# Side-chain replacements in a minibinder against ParE

The binder covered a surface of the plasmid stabilization system protein ParE, from Methylophilus rhizosphaerae, where strands meet flanking helices and the C-terminal tail. The 83-residue starting design laid its third helix across this surface, with its first helix near the tail.

Target: MQVIFTQGAIDDLSDLKQSLKPELWKTTKKELEDKLKFIEKNPLAQPVPLELQDINSDFRQGLTRYCRIIYEVVEDNIYIYLICNQARDLNAVFFRRMSQHKI

Starting binder: VLDEEEVVEMIKKMIKEAVKELENAKDPDEADKAVLKVIKKIRKLAKKNGLKDELFREYKFELKALLIQAKRRIKEKKEAKQA

Predicted structure:
């Protein structure tokens, strides 16, 4: 299994780093790295997000104390699409992200 | 072979067209067809021009998110009409 970050997920990490105090970012980065290792070893063990369960979704989420990771398993690859604050409504995050891309 | 910027601009136009179709979709089948059509167009364009697979996957993810929102709007309209 190979973990692949989309550009959106890379941007999410940059945004988190800029918004968090250095000590909190260090802890957050560590927790994200540990969760990604768990996902790499157990890609299908994580649940489908509640916001997506109604609509036959291939997306799964991993949680840390501070963050939510949205990913998909495609063949031998794990695509990381989105990393956001855990408290955020996932539908609102999707809408805001699309508006920022002016699609 | 087009450069990446030109391909991205074409993809954004295709997604804008899908958004308009989703706004007008009256049932889940219409929404599904609109998104599937655009995903197929973007996949062909990406393969023809050698776009990175993760970029295609990101656009597909965004289109599926739009589909989910459209299906929820359709469900909400049907429930409000019955109330």
């Amino acid at each position: 299994m190979q973990v692949i970050f989309t550009q959106g997920a890379i941007d999410d990490l940059s945004d988190l780093k800029q918004s968090l105090k250095p000590e909190l970012w260090k802890t957050t980065k560590k927790e994200l790295e540990d969760k990604l290792k768990f996902i790499e070893k157990n890609p299908l063990a994580q649940p489908v997000p509640l916001e997506l369960q109604d609509i036959n979704s291939d997306f799964r989420q991993g949680l840390t104390r501070y963050c939510r990771i949205i990913y998909e398993v495609v063949e031998d690859n794990i695509y990381i699409y989105l990393i956001c604050n855990q408290a955020r409504d996932l539908n609102a995050v999707f809408f805001r992200r699309m508006s920022q891309h002016k699609i | 072979v087009l450069d990446e910027e030109e391909v991205v601009e074409m993809i954004k136009k295709m997604i804008k067209e899908a958004v308009k179709e989703l706004e007008n979709a009256k049932d889940p089948d219409e929404a599904d067809k609109a998104v599937l059509k655009v995903i197929k167009k973007i996949r062909k364009l990406a393969k023809k021009n050698g776009l990175k697979d993760e970029l295609f996957r990101e656009y597909k993810f965004e289109l599926k998110a739009l589909l989910i929102q459209a299906k929820r709007r359709i469900k909400e309209k049907k429930e409000a009409k019955q109330a």

All structures and binding outcomes here were computed, and none was measured. Each mutant was compared with the parent, the best design up to that point. Replaced residues always belong to the binder.

## 1. E62->L

E62, in helix 3, lay against the target's M98 and hydrogen-bonded to its H101. The mutant was a better predicted binder and became the parent. L62 rested on the target's R97 and H101, while the binder's E58 gained hydrogen bonds to T6 and H101. Leucine may suit this spot by covering the histidine ring and the arginine's aliphatic stem.

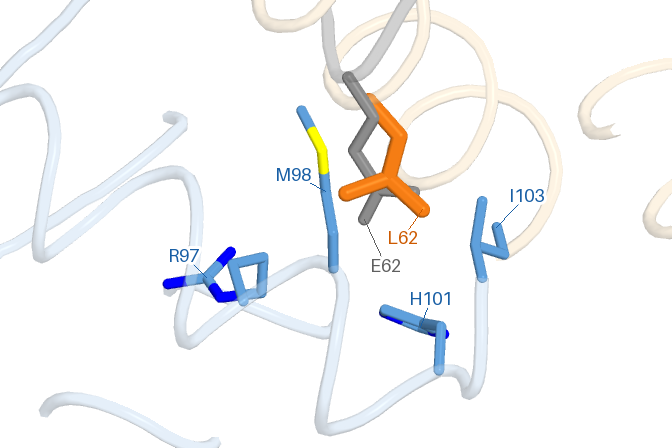
E62->L, with the old side chain gray, the new one orange, and target R97, M98, H101 and I103 blue. In every panel, a dashed line is a polar contact in that particular model; the text counts only contacts that most of the models share.

## 2. E58->Y, F61->G, R72->L

In helix 3, E58 hydrogen-bonded to the target's T6 and H101 and paired with its R97. F61 sat among target F59, Y81, L82, F94 and R97, and R72 reached target E51, I55 and N91. The mutant scored far below the parent, with no reliable predicted pose. Losing a central ring and polar anchors together could explain this, though their shares were inseparable.

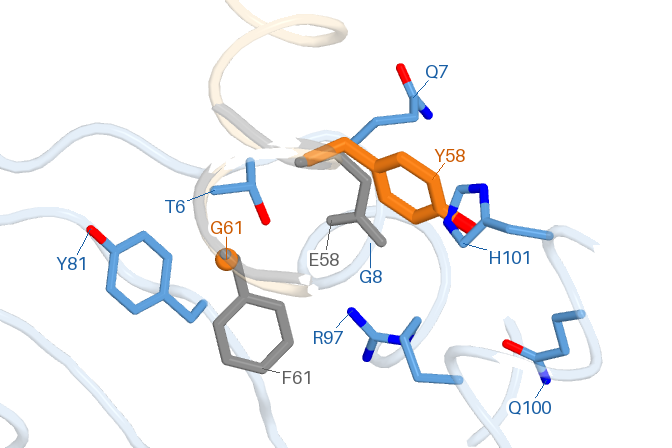
E58->Y and F61->G, overlaid on the parent's pose, near target T6, Y81, R97 and H101.

## 3. F61->V, K71->L

F61 occupied the largely aromatic patch on the target's strands, and K71, further along helix 3, touched target I55. These replacements were predicted to weaken binding greatly, and the binder could not be placed confidently. Valine may be too short for the patch, although K71->L could also have contributed.

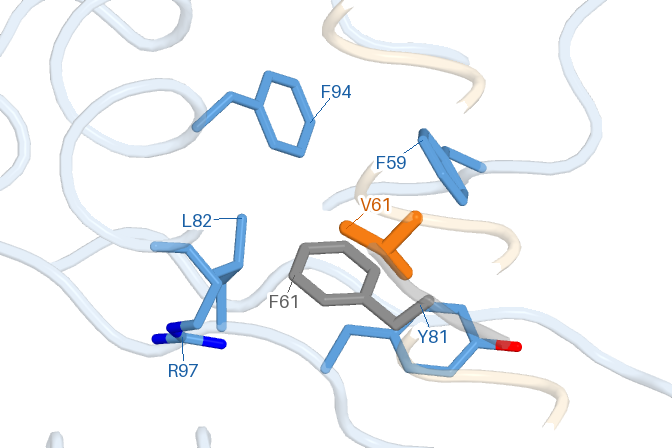
F61->V beside target F59, Y81, L82, F94 and R97.

## 4. R57->K, E58->A, K75->Q

All three lay in helix 3. R57 hydrogen-bonded to and leaned on target Y79, E58 held target T6, R97 and H101, and K75 formed a salt bridge with target D54. The mutant came out behind in the prediction, without a dependable pose. Each replacement removed or altered a charged group, so the cost may have been shared.

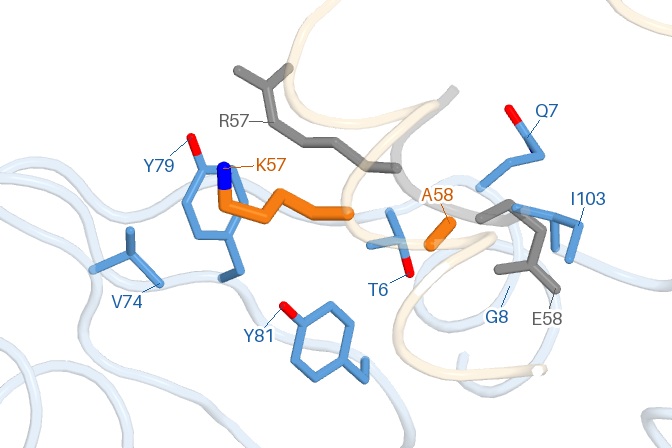
E58->A and R57->K near target T6, Q7, Y79 and Y81.

## 5. K12->Y

K12, in helix 1, hydrogen-bonded to the backbone of target H101. The mutant scored level with the parent and was not kept. Y12 hydrogen-bonded to H101 and lay against it and the target's I103, apparently an even trade.

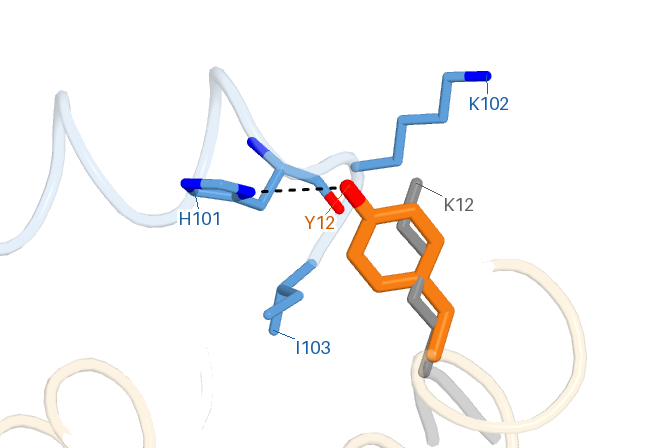
K12->Y beside target H101, K102 and I103.

## 6. E54->P, K71->E

In helix 3, E54 only grazed target F5 and T6, while K71 touched target I55. Predicted binding was essentially unchanged, and the parent stayed. P54 remained marginal and E71 merely brushed the target's I55 and N56, suggesting that neither position bore much load.

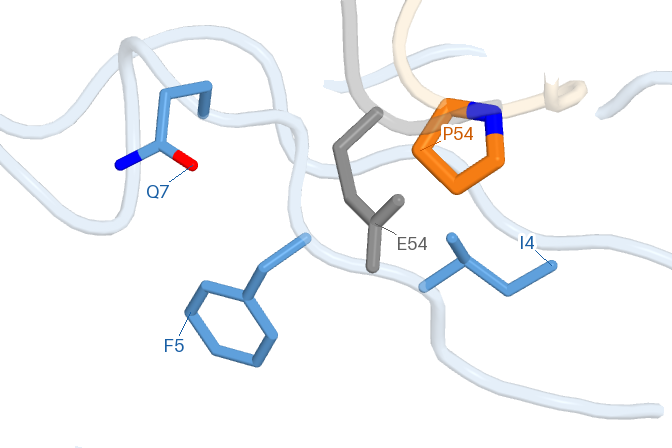
E54->P near target I4, F5 and Q7.

## 7. E54->Q, E58->K

E54 was peripheral, whereas E58 engaged the target's T6, R97 and H101. The mutant was a much poorer predicted binder and had no trustworthy pose. Since position 54 had tolerated proline, suspicion fell on K58, which would put a positive charge beside the target's R97.

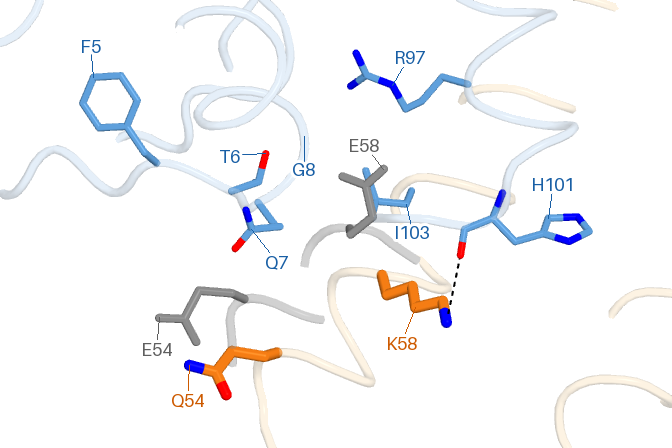
E58->K and E54->Q near target T6, Q7, R97 and H101.

## 8. E54->P

E54, lightly touching target F5 and T6, was now replaced alone. The prediction was about even with the parent, which was retained. P54 skimmed target I4 through Q7. Proline is often tolerated near a helix's start, which may explain the indifference.

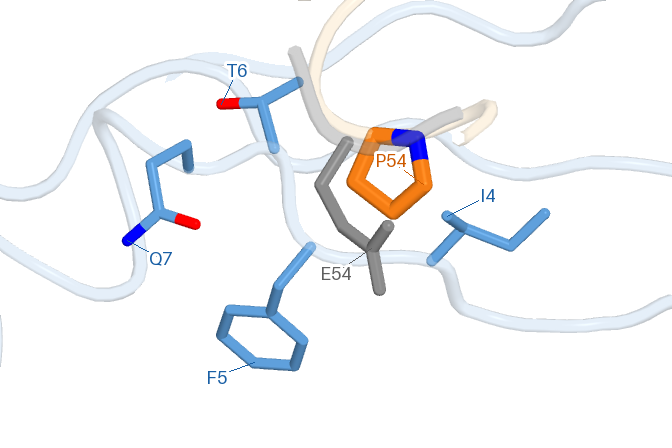
E54->P alongside target I4, F5, T6 and Q7.

## 9. K60->R, A65->F

In helix 3, K60 had no stable target contact, and A65 touched only target F94. The mutant came out ahead in the prediction and became the parent. R60 formed salt bridges with the target's D58 and E72, and F65 spread across its L52, L90, N91 and F94. Better charge pairing, fuller hydrophobic packing, or both probably outweighed the hydrogen bonds that the binder's E58 lost.

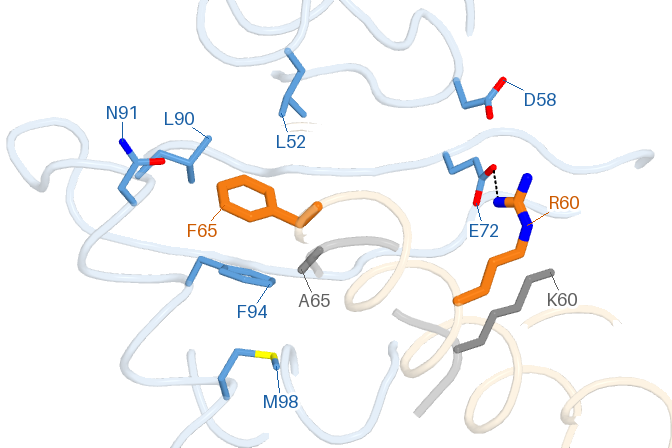
A65->F and K60->R with target L52, D58, E72, L90 and F94.

## 10. Y59->M

The binder's Y59, in helix 3, made only glancing contact with target H101. The mutant scored about the same and was set aside. M59 was equally marginal, so this position seemed to matter little.

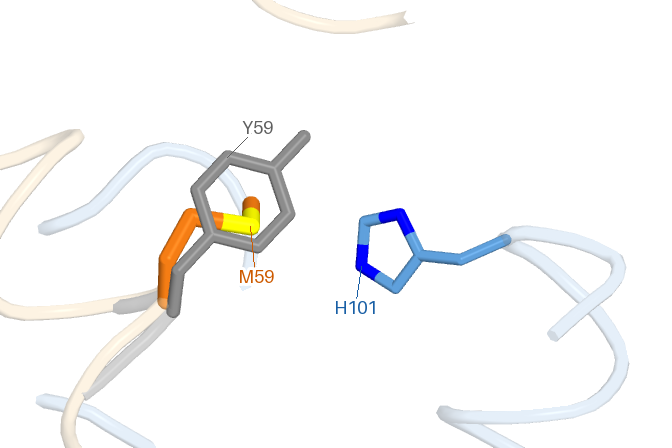
Y59->M near target H101.

## 11. K64->Y, L66->Q, Q69->I

Along helix 3, K64 paired with target D58 and touched target F59, L66 rested on target F94 and M98, and Q69 hydrogen-bonded to target N91. The replacements were predicted to strengthen binding greatly, and all passed into the new parent.

Y64 lay against the target's L52, N56 and F59 and hydrogen-bonded to N56. I69 covered target L90, N91 and F94, and Q66 still touched F94. The binder shifted, bringing its V19 onto target F94 and M98 and its D32 onto target I55. Broader nonpolar burial was a plausible cause, but no single replacement could be credited.

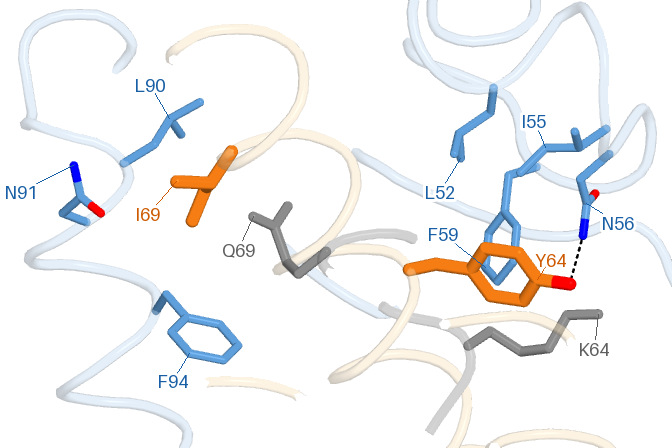
K64->Y and Q69->I among target L52, N56, F59, L90 and F94.

## 12. K16->D, R57->Q

K16, in helix 1, rested on target I103, and R57 lay across target Y79 and Y81. The mutant scored far below the parent. D16 scarcely reached I103, Q57 touched target V74 as well as both tyrosines, and the binder's V19 and D32 lost their contacts. The shorter side chains may have loosened the tail and changed how the binder sat.

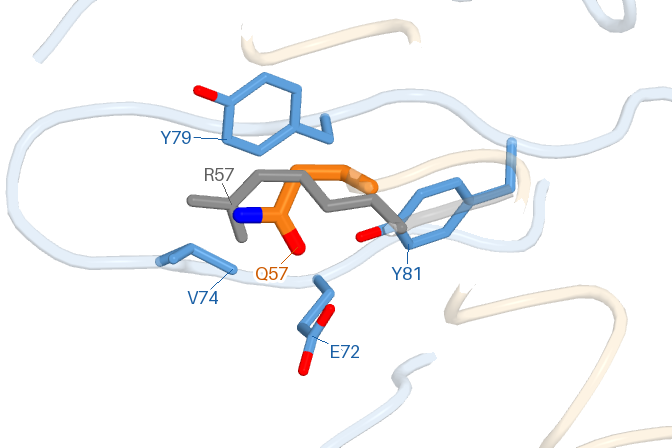
R57->Q beside target E72, V74, Y79 and Y81.

## 13. K12->Y

In this parent, K12 both hydrogen-bonded to the target's H101 backbone and touched its I103. The mutant came out far behind in the prediction. Y12 engaged target M98 and H101, while the binder's I15 and K16 lost I103. The same replacement had been neutral in mutant 5, so the shifted pose may have left less room for a ring.

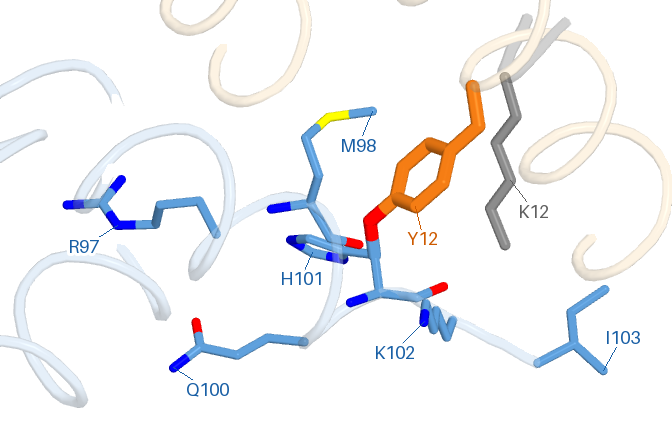
K12->Y near target M98, H101 and I103.

## 14. F61->M

F61 lay against the target's F59, I70, Y81 and L82. Methionine made the design a much poorer predicted binder. M61 retained the other partners but lost L82, and helix 1 lost target I103. With this replacement isolated, the likely lesson was that a flexible hydrophobic chain could not substitute for a broad, rigid ring.

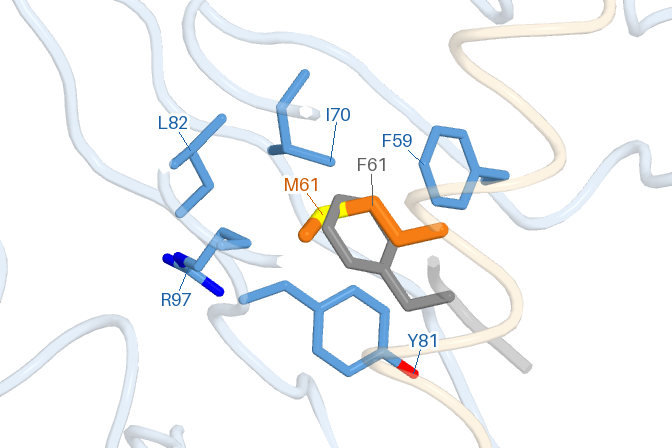
F61->M among target F59, I70, Y81 and L82.

## 15. R57->Q

R57, lying on target Y79 and Y81, was replaced alone. The mutant scored below the parent. Q57 touched target V74, Y79 and Y81, and the binder's D53 and E54 gained contacts, but its V19 and D32 lost theirs. Arginine's long, flat-ended side chain may suit the tyrosines better. The drop was smaller than in mutant 12, implying that K16->D had added its own cost.

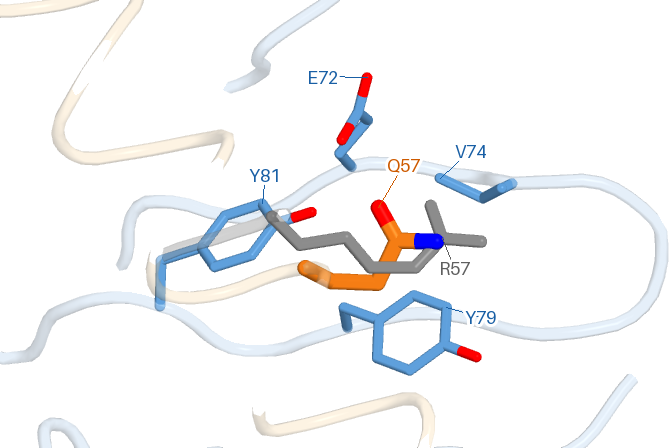
R57->Q with target E72, V74, Y79 and Y81.

## 16. K12->Y, K16->D, R57->Q

K12 and K16 held the target's tail at H101 and I103, and R57 covered its Y79 and Y81. The combination was predicted to weaken binding greatly. Y12 bonded to H101, D16 had no lasting contact, and Q57 behaved as before. The replacements evidently did not compensate for one another.

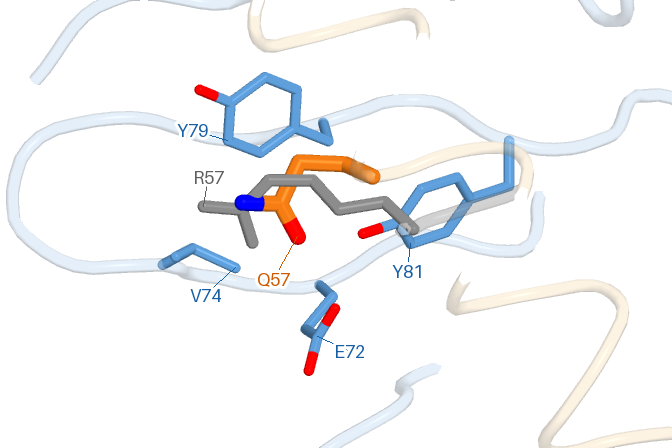
R57->Q near target V74, Y79 and Y81.

## 17. K12->Y, D53->E, I68->A

K12 touched target H101 and I103. In helix 3, D53 had no persistent partner and I68 leaned on target E51 and L52. The mutant came out behind in the prediction. The pose moved: Y12 reached both H101 and I103, E53 brushed target Y79, and A68 only skimmed its neighbors. Keeping I103 may be why the loss was milder than with K12->Y alone, but the contacts did not settle it.

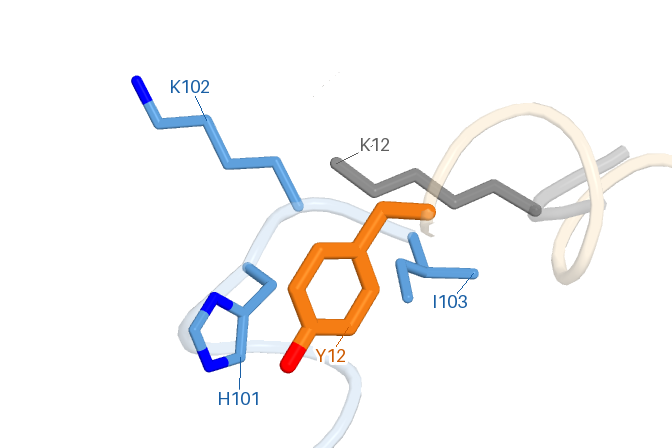
K12->Y with target H101, K102 and I103.

## 18. K78->Q

K78, late in helix 3, had no regular contact with the target. The mutant scored on a par with the parent and was not adopted. Q78 also stayed clear of the target, as expected for a position outside the interface.

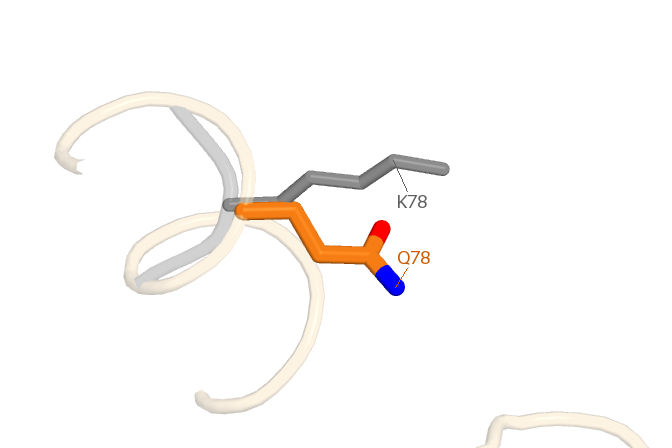
K78->Q, with no target residue close enough to draw.

## What the predictions favor on ParE

The best design was mutant 11, carrying K60->R, E62->L, K64->Y, A65->F, L66->Q and Q69->I. It scored far above the start, with a confidently predicted interface.

Final binder: VLDEEEVVEMIKKMIKEAVKELENAKDPDEADKAVLKVIKKIRKLAKKNGLKDELFREYRFLLYFQLIIAKRRIKEKKEAKQA

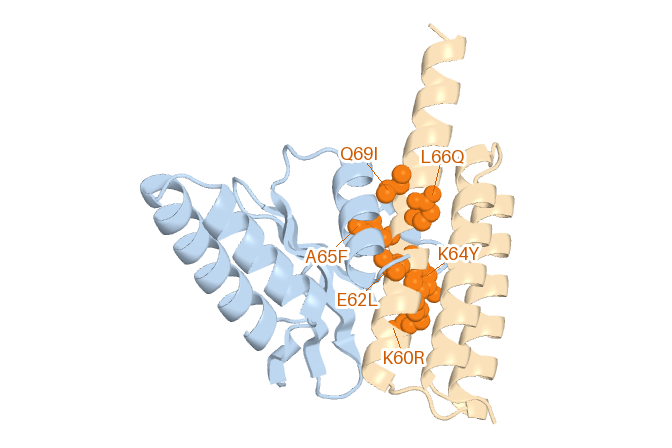
The final complex, with the target pale blue, the binder pale orange, and side chains that differ from the start as orange spheres.

The predictions favored a hydrophobic face on the binder's third helix, centered on phenylalanine at 61 against target F59, I70, Y81 and L82. Leucine at 62 suited the target's R97 and H101. Aromatic residues at 64 and 65 and isoleucine at 69 covered target L52, F59, L90 and F94, though they were tested only in groups.

Around that core, the predictions favored long, charged binder residues: R57 over the target's tyrosines, R60 near its E72, and K12 and K16 at its tail. The binder's E58 also seemed worth keeping, although it was never replaced alone. Positions 54, 59 and 78 tolerated the replacements tried. The changes to avoid were losing the ring at 61, shortening 57, placing aspartate at 16 or tyrosine at 12 in the final pose, and probably putting a positive charge at 58.